Side-chain edits in a minibinder against a Thalassoglobus anti-sigma factor antagonist

The target is an anti-sigma factor antagonist from Thalassoglobus, or possibly one domain of it.

Target sequence: MTLNRSNFFDWKQDGKIHVVTLRVEMLTDEENLEQFDQELASIVESAMPCHMVCDLSSVRYVSSSAIGKFISLHRKMMRTNGQLILCGLQSAVKDILATSHLLKYFHVTDDASQAIKKLK

Starting binder sequence: QSFFNLSSSESKEIFKAARIAFKNAVDEFEEEGDPEDARIFAPILRDIIKEHKGMSSKTLKEFRKLIKRLEKIAKR

The predicted pose of the binder on its target:
Amino acid sequence: MTLNRSNFFDWKQDGKIHVVTLRVEMLTDEENLEQFDQELASIVESAMPCHMVCDLSSVRYVSSSAIGKFISLHRKMMRTNGQLILCGLQSAVKDILATSHLLKYFHVTDDASQAIKKLK
Amino acid sequence: QSFFNLSSSESKEIFKAARIAFKNAVDEFEEEGDPEDARIFAPILRDIIKEHKGMSSKTLKEFRKLIKRLEKIAKR
């Protein structure tokens, strides 16, 4: 693909680390969410074992379906000896994850730079 | 400023969303038959129901049901 772009994110590779930077404000649309999930799964499948950083700094809200996709991605990464790190969580998204007890489950950093440092 | 100024109704919606997400994960675990995933997830769900302030009784019942499913998978 001559333009490494998605409707959902920009993607950069740094060795085994894939940095996925979301460009959407809402992860709530069931149809678009399935395409988003398929695109992330394609990255993981092509590059296993790998690490992934998902930068959510543009995201103001996530639905239950989106949370489920991140749980599934986290499990896939663990089973393939990689790590998923989420970063840039806005307060509303952080509150959702904290209330659902998922903030302890996910690996979270303030920004992508800190996430990359943890993975190197 | 407080990050946990959520209303009772907002908390209910979050727990309902979490239940759906975890149900989908448990469905996957049952299809794959992998006990290791069930052993990792069961304590997470137990922690959720320990701190069930704002969770409806229906949602709490559904979480208990998911834990029972995980316990069965973990015995495989």

Nothing here rests on measurement, since every structure and outcome is a computed prediction.

(1) The first mutant combines Phe3 to Ile, Glu32 to Pro and Ile44 to Val. Its affinity probably sinks below that of the starting design, which remains the template, the best design so far. In the template, Phe3 grazes target Ser91, Glu32 in helix 1 forms salt bridges with target Arg75 and Arg79, and Ile44 in helix 2 rests on target Tyr105. The mutant cannot be placed reliably. Proline removes a charge and suits helices poorly, while valine shortens a hydrophobic contact, so either could be responsible.

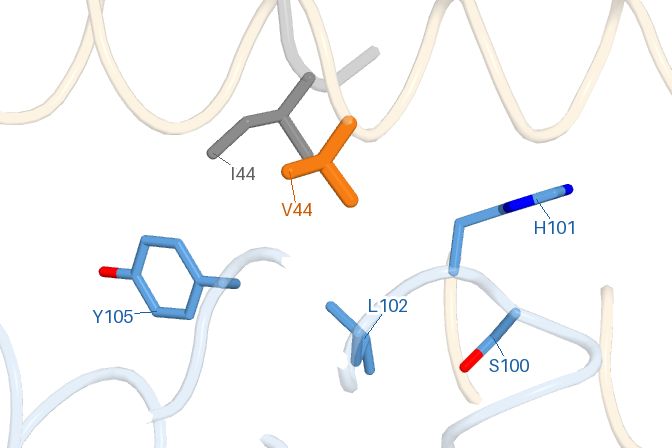
Ile44 to Val near target Ser100, His101, Leu102 and Tyr105, with the old side chain gray, the new one orange and target residues blue. Only one of the repeated predictions is pictured each time, with dashes for its possible hydrogen bonds; only those that persist from model to model count as bonds in the text.

(2) Per the model, binding after Phe4 to Leu, Leu6 to Val and Phe15 to Tyr moves neither up nor down, and the template stands. In the N-terminal loop, Leu4 lies more closely against target Asp95, and Val6 preserves the contact with target Thr99. In helix 1, Tyr15 only brushes Thr99, where phenylalanine packs against it. These conservative exchanges may be tolerated individually or may offset one another.

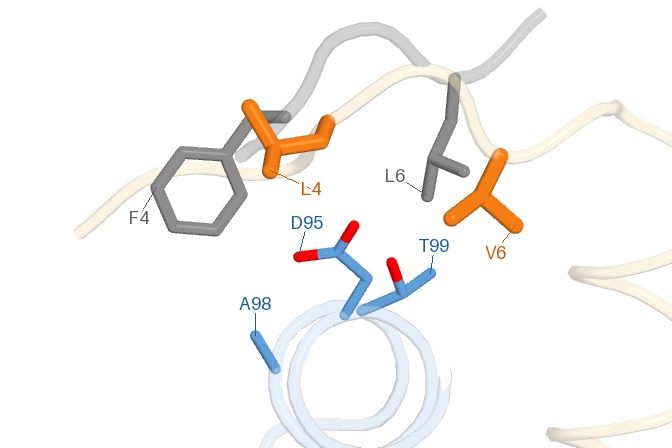
Phe4 to Leu and Leu6 to Val beside target Asp95, Ala98 and Thr99.

(3) Relative to the template, Phe3 to Ala with Arg39 to Lys yields a roughly equivalent predicted binder, and neither edit is retained. Alanine gives up only a glancing touch on target Ser91. Position 39, in helix 2, keeps its positive charge and has no persistent target contact in either form.

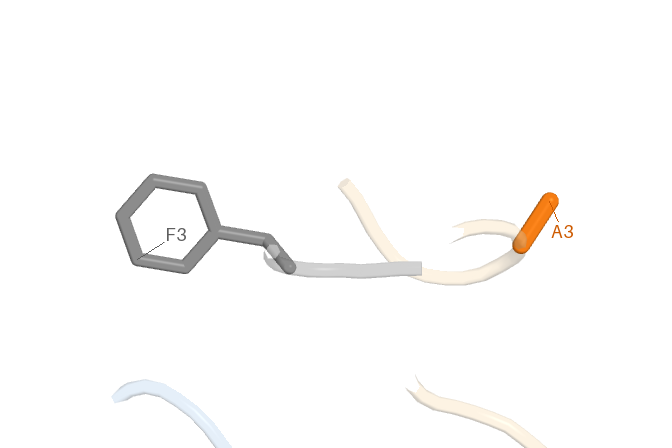
Phe3 to Ala, with the old binder superposed on the new pose and no target residue near enough to draw.

(4) Assuming the binder acquires Ala17 to Ile, the complex is expected to be far more stable, and this mutant becomes the template. Alanine at this helix 1 position reaches only target Ser64, whereas isoleucine also meets target Tyr61 and Ile96. The gain belongs to this edit alone, and likely arises because the larger, branched side chain buries nonpolar surface that a methyl group leaves uncovered.

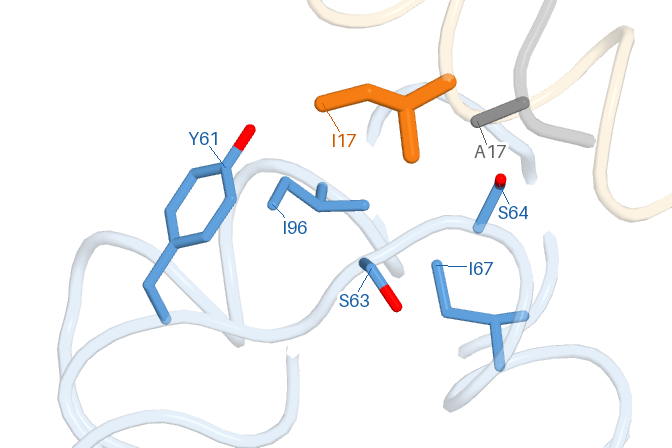
Ala17 to Ile among target Tyr61, Ser63, Ser64, Ile67 and Ile96.

(5) With Ile14 to Leu and Phe41 to Ala, affinity probably falls far below that of the template, which is kept. Ile14 in helix 1 lies against target Asp95, Ile96 and Thr99, and Phe41 in helix 2 against target Ile71, Leu102 and Tyr105. No dependable pose emerges for the mutant. Removing the ring from so hydrophobic a patch is the likelier cause, although the altered branching at position 14 may contribute.

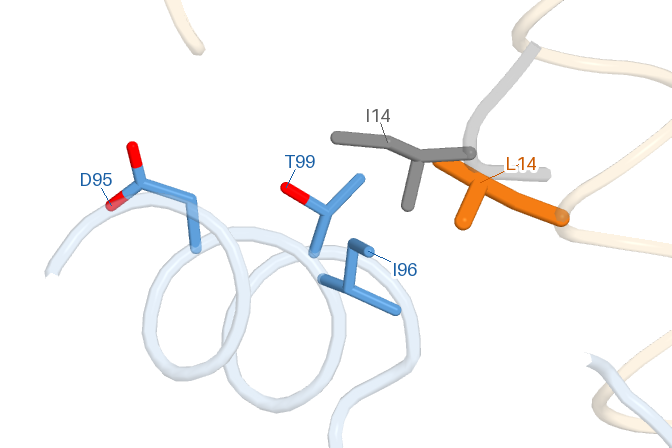
Ile14 to Leu next to target Asp95, Ile96 and Thr99.

(6) Modelled binding after Glu28 to Asp, Phe41 to Tyr and Glu51 to Lys moves sharply downward, so the edits are dropped. In the template, Glu28 in helix 1 hydrogen-bonds to target Ser72 and pairs with target Arg75, while the loop residue Glu51 hydrogen-bonds to target His101. The mutant's position on the target is uncertain. Shortening one acid, reversing the charge of another and bringing a hydroxyl into the hydrophobic site of Phe41 could each be costly.

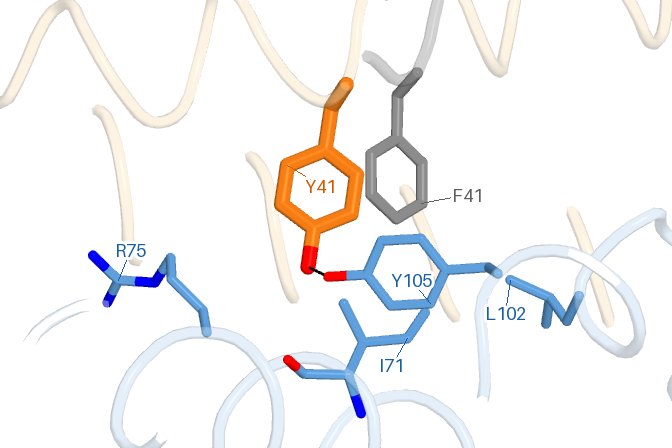
Phe41 to Tyr with target Ile71, Arg75, Leu102 and Tyr105.

(7) Glu13 to Ile together with Glu51 to Lys makes a much poorer predicted binder, leaving the template unchanged. Position 13, in helix 1, has no lasting target contact before or after. Lys51 still touches target His101, but loses the hydrogen bond and brings its positive charge close to target Lys104. Binder Phe3 also replaces Ile14 against target Asp95. Repulsion between the lysines is a plausible explanation, consistent with mutant 6, though neither mutant isolates it.

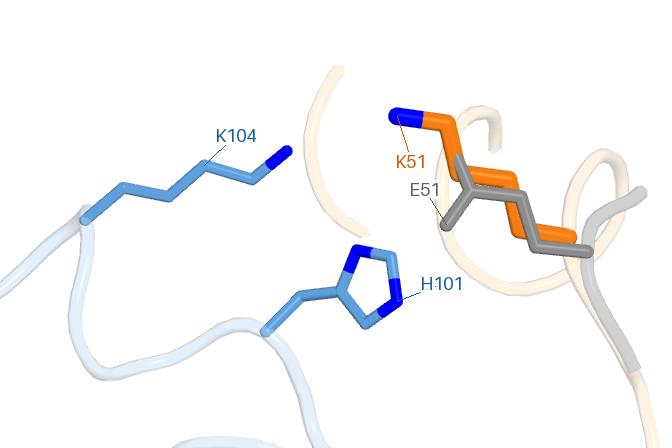
Glu51 to Lys beside target His101 and Lys104.

(8) If the binder takes on Glu32 to Arg and Asp37 to Glu, the computed complex is far less stable, and the template is retained. Glu32 pairs with target Arg75 and Arg79, and Asp37 in helix 2 both leans on Arg75 and pairs with it. The model finds no reliable arrangement for the mutant. An arginine facing these arginines presumably turns attraction into repulsion, but the longer acid at position 37 may also fit badly.

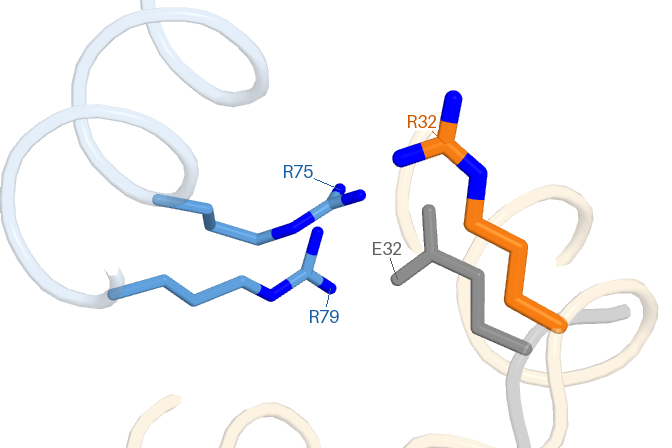
Glu32 to Arg near target Arg75 and Arg79.

(9) The mutant carrying Gln1 to Ser and Phe29 to Asp probably drops far below the template in affinity and is set aside. Gln1 only skims target Leu103, while Phe29 in helix 1 lies against target Arg75. Neither replacement holds a target contact, and the binder shifts. Its Ile14 leaves target Asp95 and Ile96 for Ser100, and its Phe15 leaves target Thr99. New contacts from binder Glu13 to the target's Ser64 backbone and from Ile17 to target Ile67 do not compensate. Ring packing seems to serve position 29 better than another acid would.

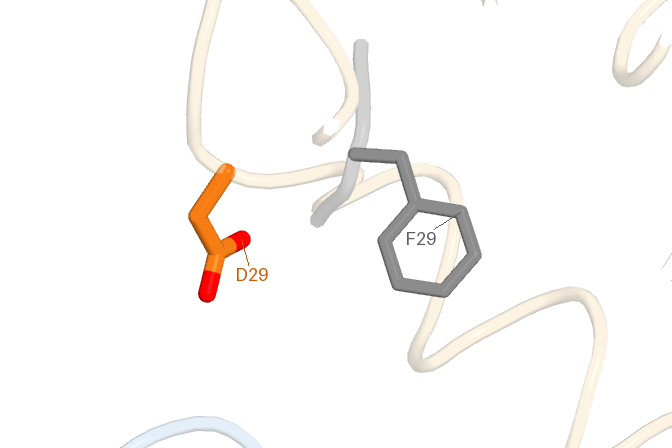
Phe29 to Asp, with the old binder overlaid on the new pose and no target residue within drawing range.

(10) Per the model, binding after Ile48 to Thr and Glu51 to Asp moves upward, and both edits enter the template. Ile48 in helix 2 rests on target Ser100 and His101, whereas threonine hydrogen-bonds to the Ser100 backbone. Asp51 preserves the hydrogen bond to His101. Binder Ile44 gains target Leu102 and Lys104, and Asp47 gains a backbone hydrogen bond with His101, although Ala18 loses Ser100. The shorter side chains may let helix 2 settle closer, but their separate shares are unknown.

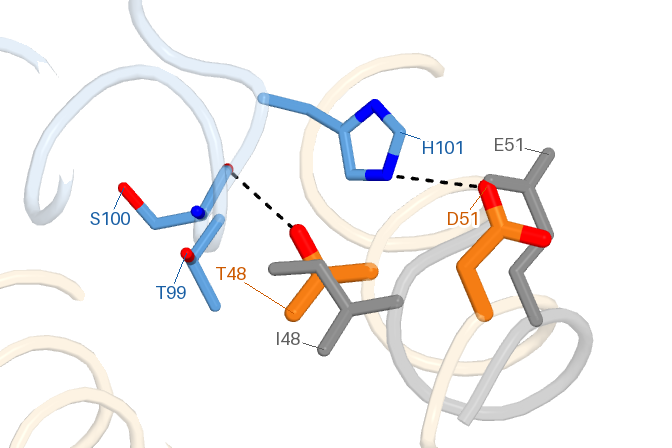
Ile48 to Thr and Glu51 to Asp alongside target Thr99, Ser100 and His101.

(11) Relative to the template, Glu13 to Arg, Ile20 to Gly and Asn24 to Leu, all in helix 1, give a better predicted binder, and all are carried forward. Position 13 still has no steady partner. Gly20 gives up most of isoleucine's contact with target Ser64, while Leu24 reaches target Ser65, which asparagine does not. Binder Ile17 exchanges its packing on Ser64 for a backbone hydrogen bond. Less bulk at position 20 and more nonpolar surface at 24 may seat the helix better, though no edit can be credited alone.

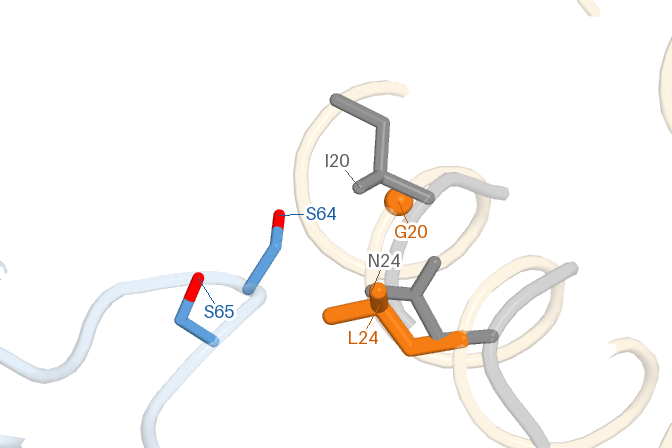
Ile20 to Gly and Asn24 to Leu beside target Ser64 and Ser65.

(12) Assuming the binder acquires Phe4 to Leu, the complex is predicted to be about as stable as before, so the template stays. Neither side chain now engages the target consistently. As with mutant 2, this loop position appears indifferent to the exchange.

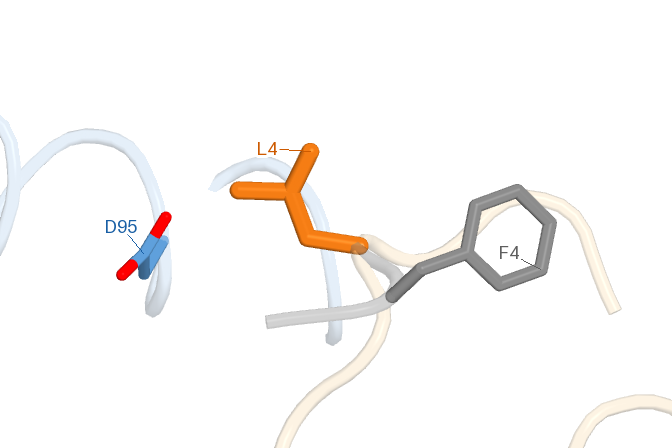
Phe4 to Leu near target Asp95.

(13) The affinity of the mutant with Phe3 to Ala and Ala25 to Val probably sinks below the template's, and it is not adopted. Phe3 now rests on target Ala98, a contact that alanine forfeits, so it has more to lose than in mutant 3. In helix 1, valine meets target Ile71 just as Ala25 does, adding bulk without a new partner. Either edit could explain the decline.

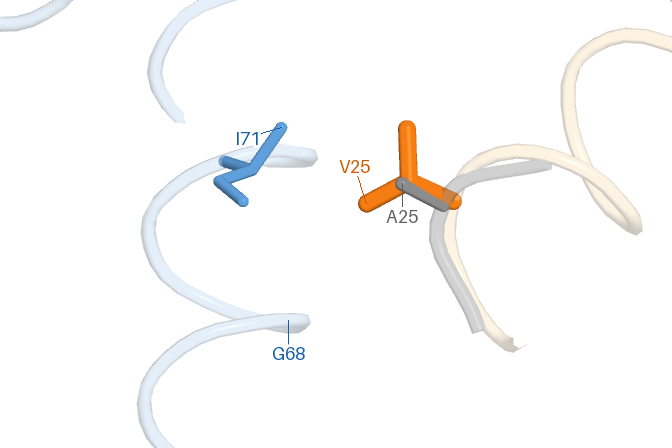
Ala25 to Val facing target Gly68 and Ile71.

(14) Computed binding after Ile14 to Pro, Ala25 to Val and Ser56 to Asp moves downward, and the template holds. Pro14 retains target Thr99 but loses Asp95 and Ile96. Val25 again touches target Ile71, and loop position 56 stays clear of the interface. Proline covers less surface than isoleucine and lacks the amide hydrogen used in helical bonding, making it a reasonable suspect alongside the valine.

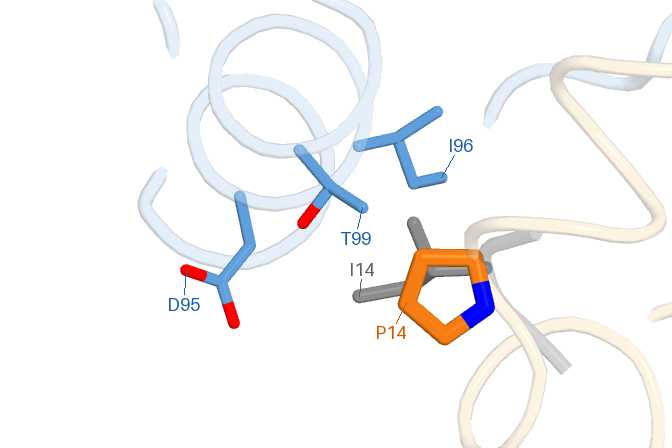
Ile14 to Pro with target Asp95, Ile96 and Thr99.

(15) Ile14 to Pro and Ala25 to Val, now with His52 to Asn, produce a poorer predicted binder than the template and are discarded. Here Pro14 keeps target Ile96 and Thr99, losing only Asp95, and Val25 remains on target Ile71. Loop position 52 makes no stable contact either way. Val25 is common to mutants 13 to 15, which hints at crowding, but it is never tested alone.

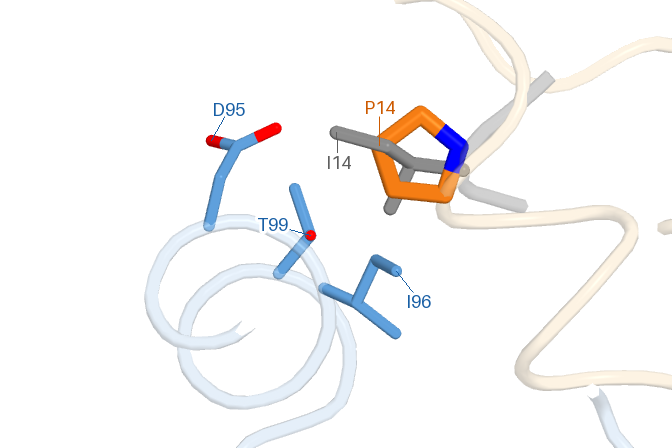
Ile14 to Pro, shown against target Asp95, Ile96 and Thr99.

(16) Should the binder acquire Ile14 to Ala, Ala21 to Ile and Phe22 to His, the modelled complex is less stable, so the template is unchanged. Of isoleucine's partners, Ala14 keeps only target Thr99. Ile21 meets target Ser64 and Ile67, as alanine already does. His22 trades packing on target Ser100 and Leu102 for a hydrogen bond to the Ser100 backbone. Binder Ala18 and Asp51 gain packing on target Ser100 and His101, respectively, but Ala25 parts from target Ile71. Lost hydrophobic contact along helix 1 seems to outweigh the gains.

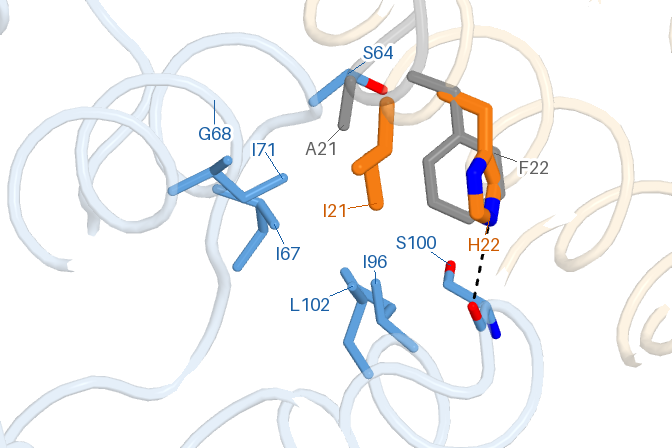
Ala21 to Ile and Phe22 to His among target Ser64, Ile67, Gly68, Ile71, Ile96, Ser100 and Leu102.

(17) The Glu28 to Val mutant probably falls below the template in affinity and is not kept. Glutamate hydrogen-bonds to target Ser72, lies along target Arg75 and forms a salt bridge with it, whereas valine scarcely reaches the arginine. Binder Ile44 also loses target Leu102 and Lys104. This lone edit suggests that the position needs charge and reach, in keeping with mutant 6.

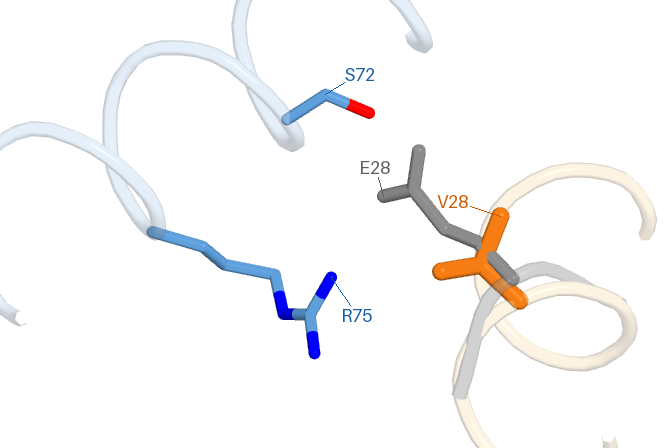
Glu28 to Val beside target Ser72 and Arg75.

(18) Per the model, binding after Gln1 to Asn stays about level, and the template is retained. Neither terminal residue has a steady target contact, and a renewed contact between binder Ile17 and target Tyr61 brings no evident benefit. This tolerance points, indirectly, to Phe29 to Asp as the costly edit in mutant 9.

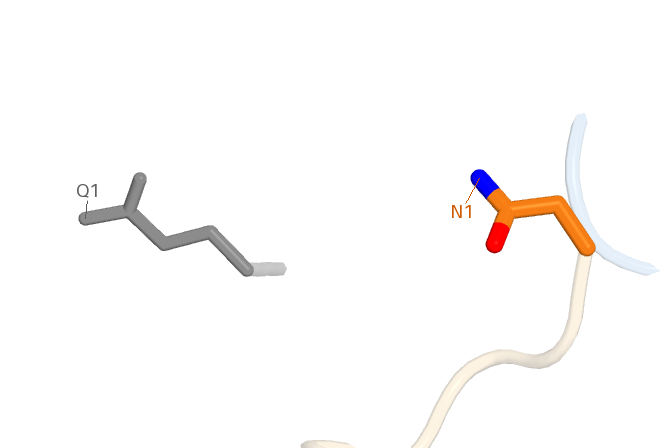
Gln1 to Asn, with the old binder laid over the new pose and no target residue close enough to show.

The best design overall is mutant 11, which carries Glu13 to Arg, Ala17 to Ile, Ile20 to Gly, Asn24 to Leu, Ile48 to Thr and Glu51 to Asp. It is predicted to bind far better than the starting design, and its interface is modelled with confidence.

Final binder sequence: QSFFNLSSSESKRIFKIARGAFKLAVDEFEEEGDPEDARIFAPILRDTIKDHKGMSSKTLKEFRKLIKRLEKIAKR

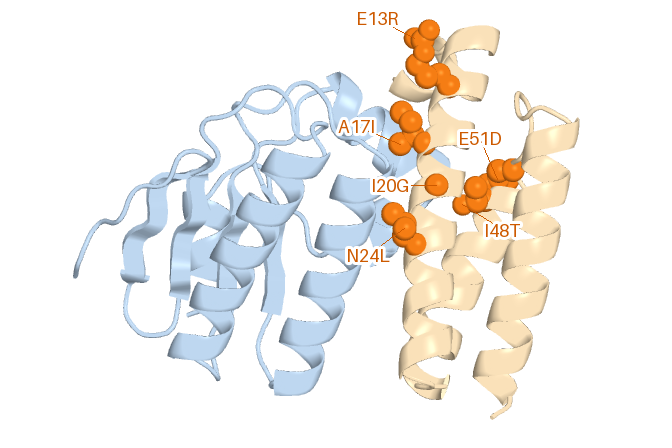
The whole final complex, with the target pale blue, the binder pale orange and side chains that differ from the start as orange spheres.

Against this target, the predictions favor a hydrophobic center flanked by acids. The clearest gain comes from isoleucine at binder position 17, near target Ser64 and Ile96. The preferred designs also keep Ile14 on target Ile96 and Thr99, Phe22 on target Leu102, and Phe41 and Ile44 on the patch around target Leu102 and Tyr105. Small residues appear sufficient at binder positions 21 and 25, and Gly20 with Leu24 suits the surface at target Ser64 and Ser65, although this evidence comes from combined edits.

On one flank, target Arg75 and Arg79 favor the binder's acidic Glu28, Glu32, Asp34 and Asp37, with the Phe29 ring against Arg75. On the other, target Ser100, His101 and Lys104 favor the short polar side chains of binder Asp47, Thr48 and Asp51. The predictions argue against valine at binder position 28 and, from combined edits, against positive charge at 32 or 51, proline in helix 1, and smaller or more polar replacements at 14, 22, 29 and 41. Conservative edits at binder positions 1 and 4 make little predicted difference.